How does a small helical protein grip a surface that is partly greasy and partly acidic? Covering nonpolar groups pays only if the shapes fit, and stripping water from a charged or polar group is costly unless a partner replaces it. The site considered here, on a DUF6924 domain-containing protein from Nocardioides, poses both problems. Every structure and outcome below is computed, and none has been tested by experiment.

Target sequence: MNPDRIVQLVADGLAPLIRTDFSADDAWRRVVEALSQESDVVADGDEYTANLEAISDVGFDTITPETLANAWPREHPGYVILADQRSMREAMSGEDPTVVLVDLSADEEDEEEFGWVFGQAFRCVASEVASVEANLSIANMDFAEFADAVDDDGVFRGF

Starting binder, a 71-residue minibinder: MTLEEIKKIYFFQHQGYRALIEKYKDDPGKVDEHMEVYSILFQELLRLKKIIGPEFDPRPYRKEYIRRYLM

Co-folded model of the target and the binder:
Amino acid sequence: MNPDRIVQLVADGLAPLIRTDFSADDAWRRVVEALSQESDVVADGDEYTANLEAISDVGFDTITPETLANAWPREHPGYVILADQRSMREAMSGEDPTVVLVDLSADEEDEEEFGWVFGQAFRCVASEVASVEANLSIANMDFAEFADAVDDDGVFRGF
Amino acid sequence: MTLEEIKKIYFFQHQGYRALIEKYKDDPGKVDEHMEVYSILFQELLRLKKIIGPEFDPRPYRKEYIRRYLM
């Protein structure tokens, strides 16, 4: 897997949304639409759309947070979102699909000082992604705070 | 106003926003009372970040806050 294209998007200040399941284009389209919705991030009437770039490239078929982190150059810190087989299945069933957020931002000093984990991942409902991205993008919250707040089934649905 | 001056404003407003959140984090009634102020401050940080540019990385400001107040 060659990460160069998505590393460049991260360097440009975007959070790439990466397709990892290629079984149904309709499912992918629904996931992208769900993540493109405006959201209220603090109060009613706030309007925010996550700063994402959707990527559909078969070179990323079946990648995981681990394979991504192993290939990722640490000089380019950022966050990546994976839409996997579960995301696609959920989108086709009419549910609020879930996606996987991956922390590629921690360097070795961060790991020692703050206990952050390069390649840490958590599953998030699409309806919360805009809020998560907004809070990370302004550095209001840390990735680990969201990862530690997932529900009992491992999905972040808000605080 | 220069880009560096805008970044300094971002830094001070970021610290003030974090301090306000920490002040009432254990008091939901106070959070509700101040929700409009939280929204204004959050939106101002988003606005300043947009002016500075999409490549702006504010994470050093968060790390400094953690070192000063949470560690």

The binder meets the target with three helices. Each variant makes a pair of swaps in the parent, the best design so far, so its outcome belongs to both swaps together.

We begin with Y10->F and K49->Y. Y10, in helix 1, hydrogen-bonds to the backbone of the target's I138, and K49, in helix 2, rests against the target's S137. On this prediction, the pair would make binding much weaker. F10 still touches I138 but has no hydroxyl to bond with, while Y49 bonds to the backbone of S137. The binder's R18 also loses a hydrogen bond to the target's N140. The new contacts apparently do not repay these losses.

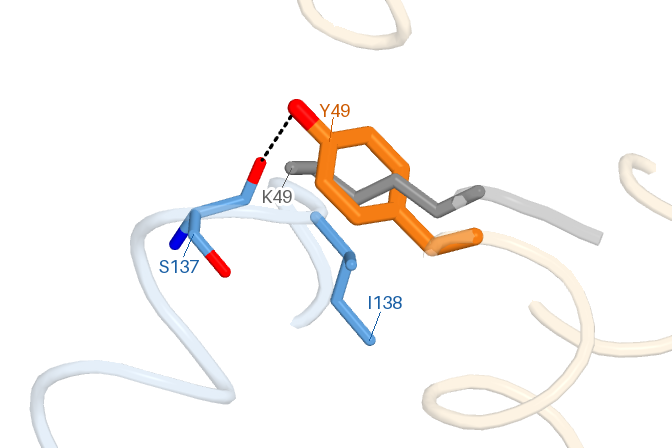
K49->Y beside the target's S137 and I138, with the old side chain in gray, the new one in orange and target residues in blue. Each close-up shows one of several predicted models, with close polar atoms joined by dashes; the description keeps to bonds found in a majority of the models.

Next come L45->F and R62->E. L45, in helix 2, lies against the target's I138. R62, in helix 3, crosses the target's A139 and forms salt bridges with its D142 and E145. The swaps render the binder far less potent in the prediction, and no reliable bound arrangement emerges. Placing an acid beside acids is a plausible cause, though the bulkier ring at 45 may contribute.

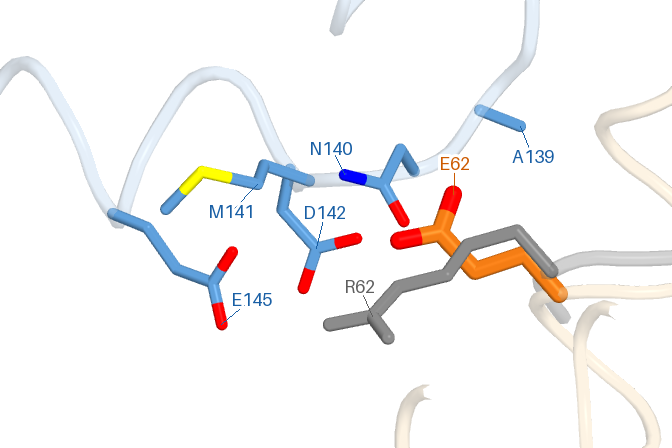
R62->E with the target's A139, D142 and E145.

L46->E and R67->E change a helix 2 leucine that touches the target's Y48 and I138, and a helix 3 arginine that lies along the target's F114 and pairs with its E113. Relative to the parent, this is likely very detrimental to binding. The model cannot place the binder with confidence. One glutamate would probably be buried against nonpolar groups, and the other repelled by E113.

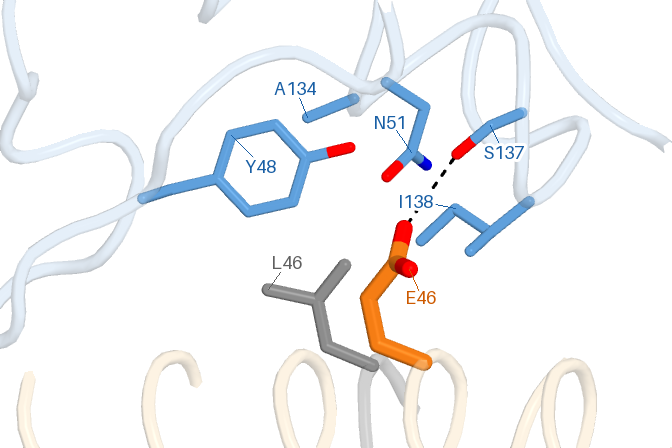
L46->E with the target's Y48, A134 and I138.

Y10->A removes the tyrosine that bonds to the target's backbone, and F42->L changes a helix 2 ring nestled among the target's V41, V42, A134, N135 and I138. With these swaps, the binder is expected to bind less strongly. It shifts on the target, A10 makes no lasting contact, and L42 meets the target's N140 instead. Leucine may lack the shape to seat the helix as phenylalanine does.

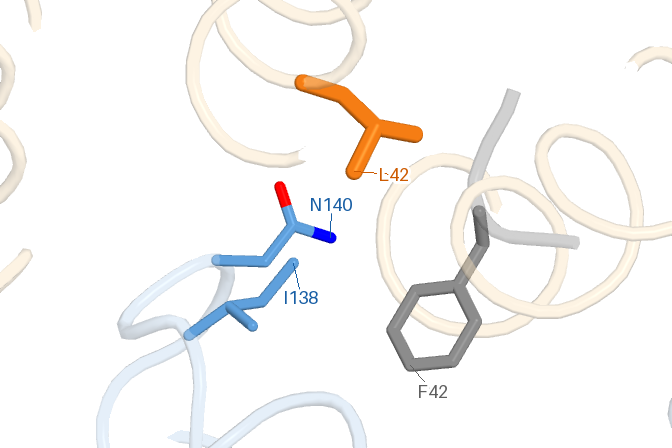
F42->L with the target's I138 and N140, the two binders superimposed.

P54->T alters a loop residue that grazes the target's D12 and G13. It comes with K63->Y in helix 3, where the lysine lies against the target's F114 and W116 and forms a salt bridge with its D110. In the model, this variant behaves as a badly compromised binder. T54 stays peripheral. Y63 keeps the aromatic contacts and hydrogen-bonds to D110, but the charge pairing is gone, and the binder's R18 lets go of the target's N140. Lysine probably suits this spot because it offers both a nonpolar stem and a charged tip.

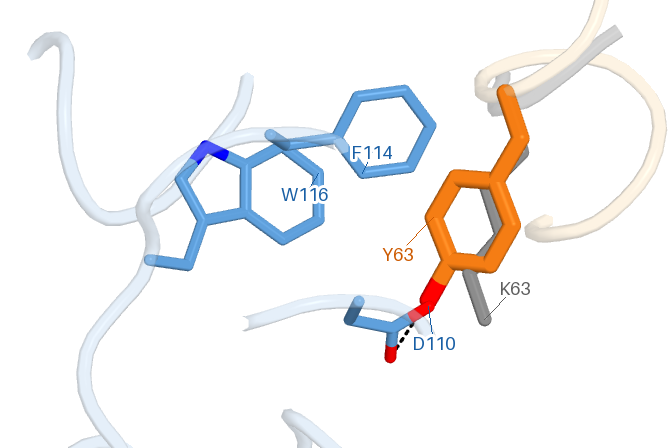
K63->Y with the target's D110, F114 and W116.

The same proline and lysine now undergo P54->Q and K63->W. As far as predicted binding goes, this is strongly detrimental. Q54 gains a hydrogen bond to the target's D12, but the binder moves, and W63 leaves the lysine's partners for a backbone hydrogen bond with the target's D142. Again, a ring seems a poor substitute for the charge.

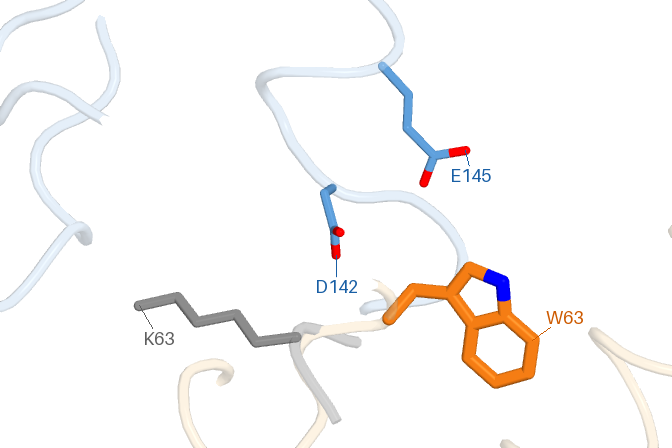
K63->W with the target's D142 and E145, the two binders superimposed.

Y38->L changes a helix 2 residue that only brushes the target's V42, and E55->Q neutralizes a loop glutamate close to the target's like-charged D12. On this prediction, the pair would weaken binding. L38 still brushes V42, and Q55 has no persistent partner. Relieving a repulsion sounds helpful, and the contacts do not explain the loss.

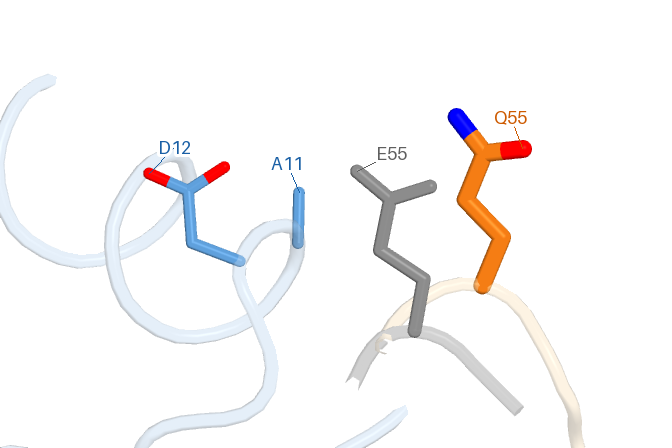
E55->Q with the target's A11 and D12.

L45->A and R62->A shorten the leucine on the target's I138 and the arginine paired with its D142 and E145. They render the modelled binder far less potent. A45 still reaches I138, but A62 only skims the target's A139 and the salt bridges vanish. No repelling charge is introduced this time, which suggests that the arginine's attraction matters in itself.

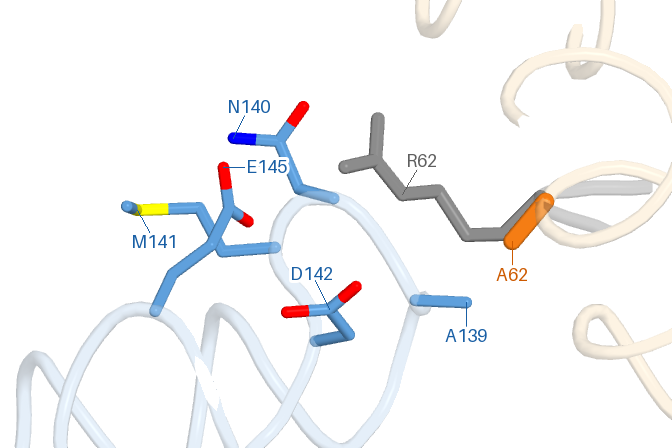
R62->A with the target's A139, D142 and E145.

R59->E and R67->N both fall in helix 3. R59 touches the target's P77 and bonds to the backbone of its S105, while R67 pairs with its E113. Relative to the parent, the variant is likely to bind far more weakly. Its placement is uncertain, perhaps because the helix has lost so much positive charge opposite an acidic surface.

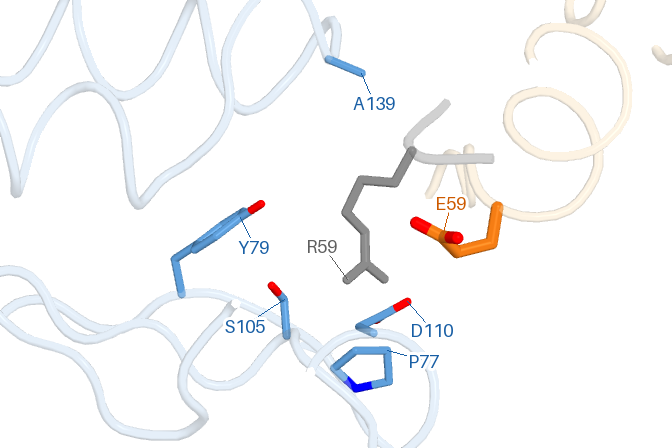
R59->E laid onto the parent's pose, with the target's P77, S105 and D110.

I21->A trims a helix 1 residue at the fringe of the target's N140, and R62->F again replaces the partner of the target's D142 and E145. So edited, the binder is predicted to bind much less strongly. No trustworthy complex results. Phenylalanine offers bulk but cannot pair with carboxylates, and the loss of I21 might also loosen the binder's own fold.

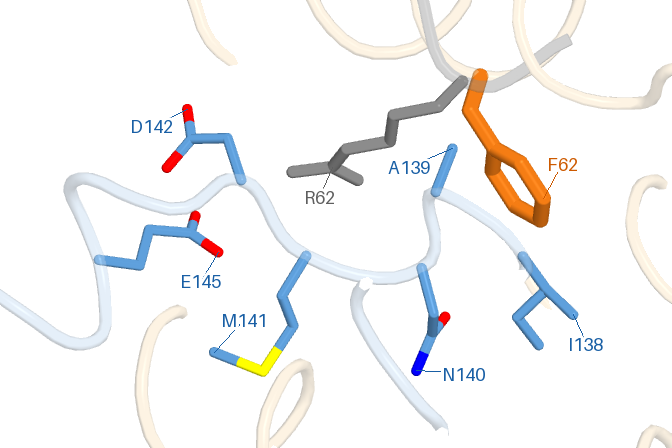
R62->F with the target's A139, D142 and E145.

L46->A shortens the leucine against the target's Y48 and I138, while K63->E reverses the charge facing its D110. This variant behaves in the calculation as a severely compromised binder, with no dependable docking position. Lost nonpolar contact and new repulsion could each be responsible.

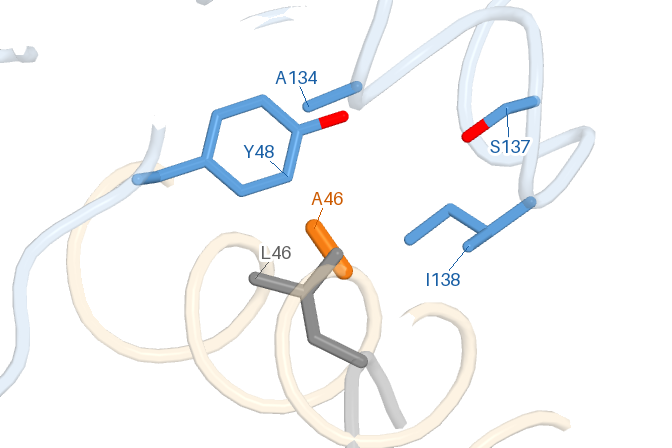
L46->A with the target's Y48, A134 and I138.

S39->K replaces a helix 2 serine that touches the target's V42 and hydrogen-bonds to its D46. Alongside it, E55->S removes the acid near the target's D12. For predicted binding, the pair is detrimental. K39 settles against the target's A43 without pairing with D46, and S55 only grazes the target's A11. Adding positive charge seems to be of little use unless it reaches a partner.

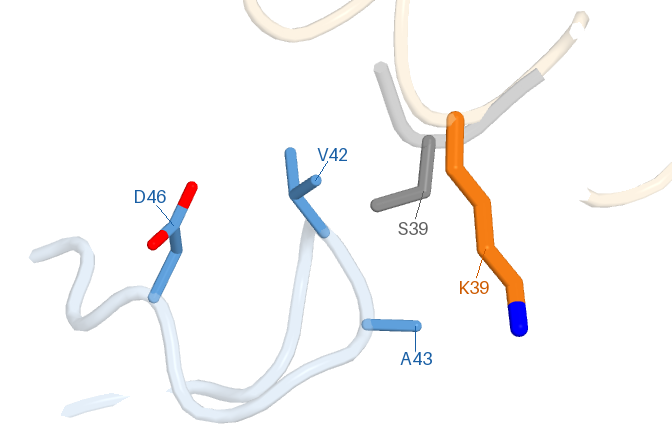
S39->K with the target's V42, A43 and D46.

Y17->R changes a helix 1 ring resting on the target's N140, and Q43->F changes a helix 2 residue that hardly reaches the target's D46. On this prediction, the swaps would make binding stronger, and the variant becomes the parent. R17 has little contact with N140, but F43 lies against the target's V42 and D46, plausibly extending the nonpolar patch beside the binder's F42. Helix 1 also rearranges its hydrogen bonds, with Y10 moving to the backbone of the target's A139, so F43 cannot take sole credit.

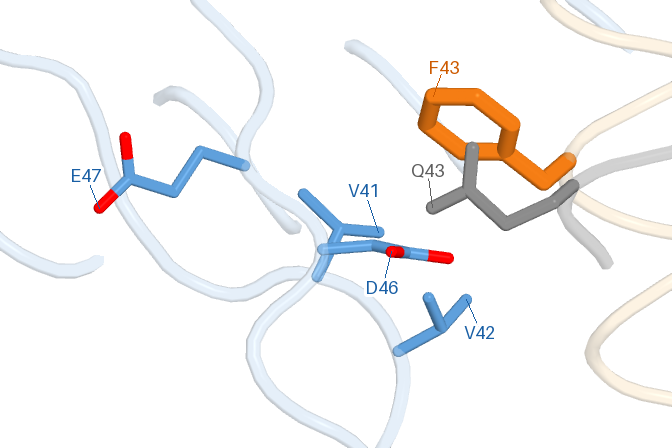
Q43->F with the target's V41, V42 and D46.

In this new parent, F11->L changes a helix 1 residue with no regular target contact, and M71->Q changes the terminal methionine, which lies on the target's E113 and F114. The pair renders the binder less potent, according to the model. L11 remains out of contact, and Q71 only brushes the methionine's partners. A polar amide probably covers the F114 ring less well.

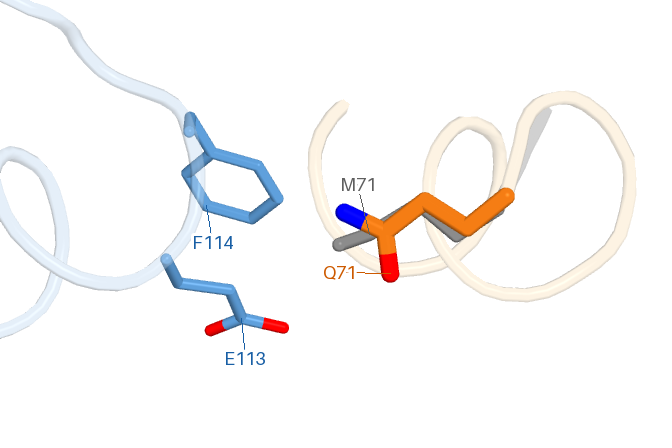
M71->Q with the target's E113 and F114.

H14->E replaces a helix 1 histidine that now hydrogen-bonds to the target's N140, and F42->W enlarges the ring seated between the target's V42 and I138. Against the parent, this is likely very harmful to binding. The binder shifts, E14 finds no stable partner, and W42 retains only the target's I138 and N140. Having seen both a smaller and a larger residue here, we can suspect a close fit for phenylalanine.

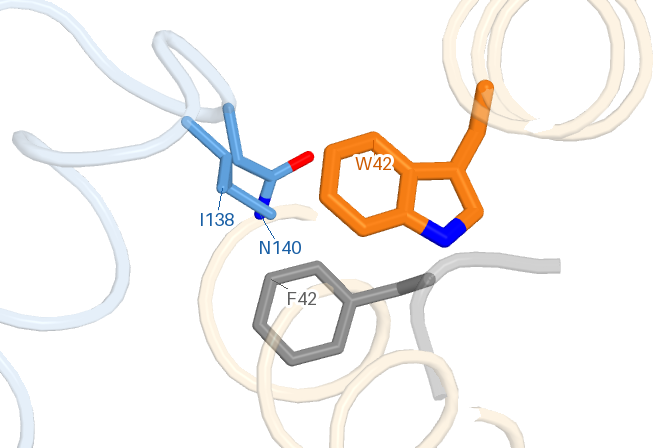
F42->W with the target's I138 and N140, the two binders superimposed.

F43->Y adds a hydroxyl to the ring on the target's V42 and D46, and F56->I changes a loop residue at the edge of the target's I138. With these swaps, the binder is expected to bind far less strongly. Y43 bonds to the backbone of the target's V41 but leaves D46, I56 loses touch, and the binder's Y10 and H14 change partners. These contacts hardly explain so large a drop, though F56 may support the binder's fold.

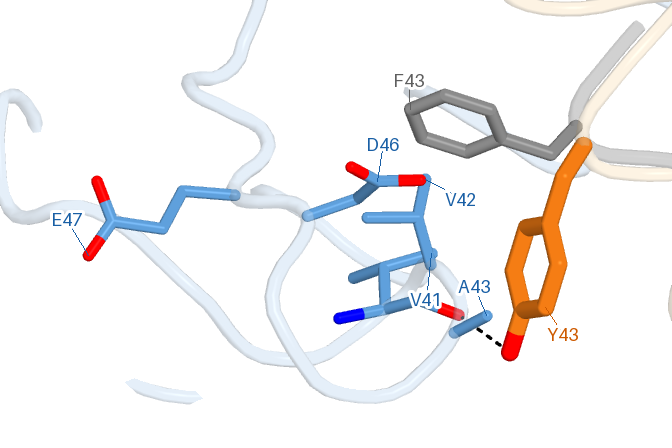
F43->Y with the target's V41, V42 and D46.

K7->Y and F11->L change two helix 1 residues, neither in lasting contact with the target. The variant behaves as an improved binder in the prediction and becomes the parent. Y7 hydrogen-bonds to the backbone of the target's I138, and L11 lightly touches the target's I138 to N140 stretch. The binder's Q15 now bonds to N140, while Y10 and Q13 give up their bonds. The tyrosine and smaller leucine may together let the helix settle more favorably. Since F11->L also appeared in a weaker variant, its effect may depend on its companion.

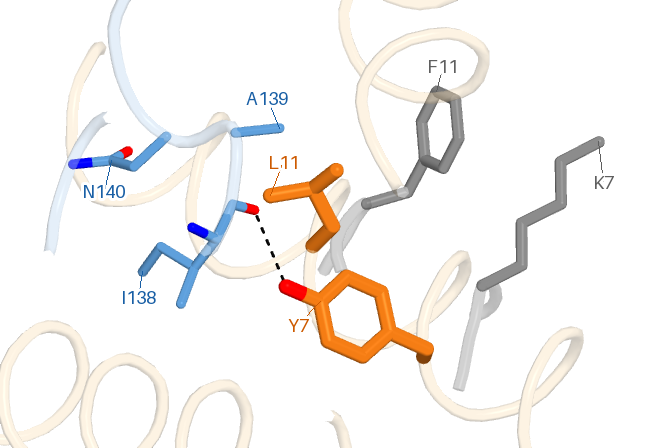
K7->Y and F11->L with the target's I138, A139 and N140.

F42->D puts an acid in place of the ring among the target's V41, V42, A134 and I138, and L46->V shortens the leucine on its Y48 and I138. As far as computed binding goes, this is highly detrimental. The binder moves, D42 has no consistent contact, and V46 keeps Y48 but loses I138. A small charged group is presumably ill suited to this largely nonpolar pocket.

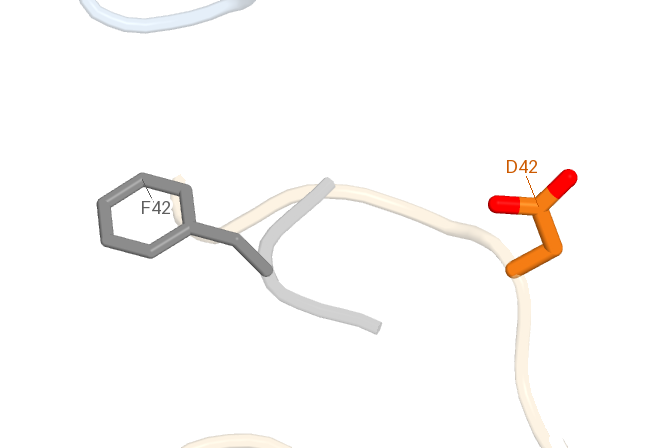
Close-up of F42->D, the two binders superimposed.

Q15->D changes the glutamine bonded to the side chain and backbone of the target's N140, and R62->Q neutralizes the arginine facing its D142 and E145. On this prediction, the pair would make binding weaker. D15 scarcely reaches N140, and Q62 touches the target's A139 and N140 without forming salt bridges. Aspartate is shorter and cannot donate hydrogen bonds from its side chain, while glutamine lacks arginine's charge, so both swaps may cost something.

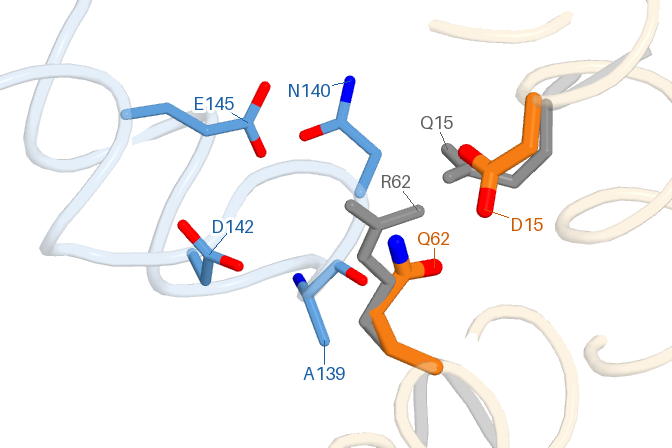
Q15->D and R62->Q with the target's N140, D142 and E145.

The best design overall carries K7->Y, F11->L, Y17->R and Q43->F. It is predicted to bind far better than the starting binder, and its interface is modelled with confidence.

Final sequence: MTLEEIYKIYLFQHQGRRALIEKYKDDPGKVDEHMEVYSILFFELLRLKKIIGPEFDPRPYRKEYIRRYLM

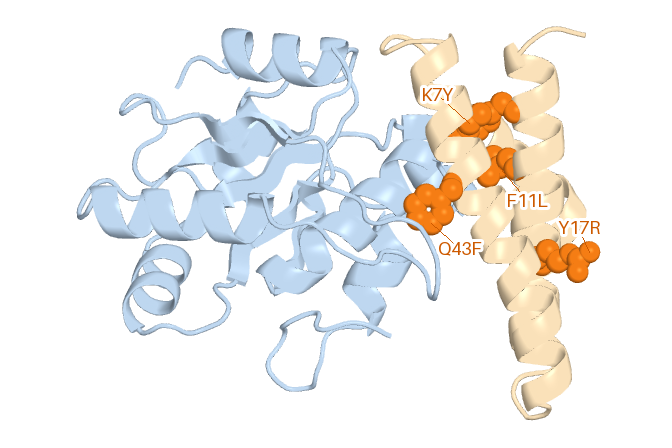
The whole final complex, with the target in pale blue, the binder in pale orange and the side chains that differ from the start as orange spheres.

What does this target want? With the caution that every swap was tried in a pair, the predictions favor a nonpolar face on helix 2. The binder's F42 sits between the target's V42 and I138, with L45 and L46 beside it and F43 extending the patch toward the target's D46. On helix 1 they favor hydrogen-bonding side chains, with Y7 reaching the backbone of the target's I138 and H14, Q15 and R18 gathered around its N140. On helix 3 they favor long, positive side chains: R62 for the target's D142 and E145, K63 for its D110 and R67 for its E113. The stems of K63 and R67, along with the binder's I66 and M71, cover the target's F114.

The predictions disfavor acidic or neutral replacements for those basic residues, any of the changes in size or charge tried at 42, and a shorter or charged residue at 46. They also give no support to removing the binder's E55 merely because it lies near another acid, or to trading an established contact for a new hydrogen bond.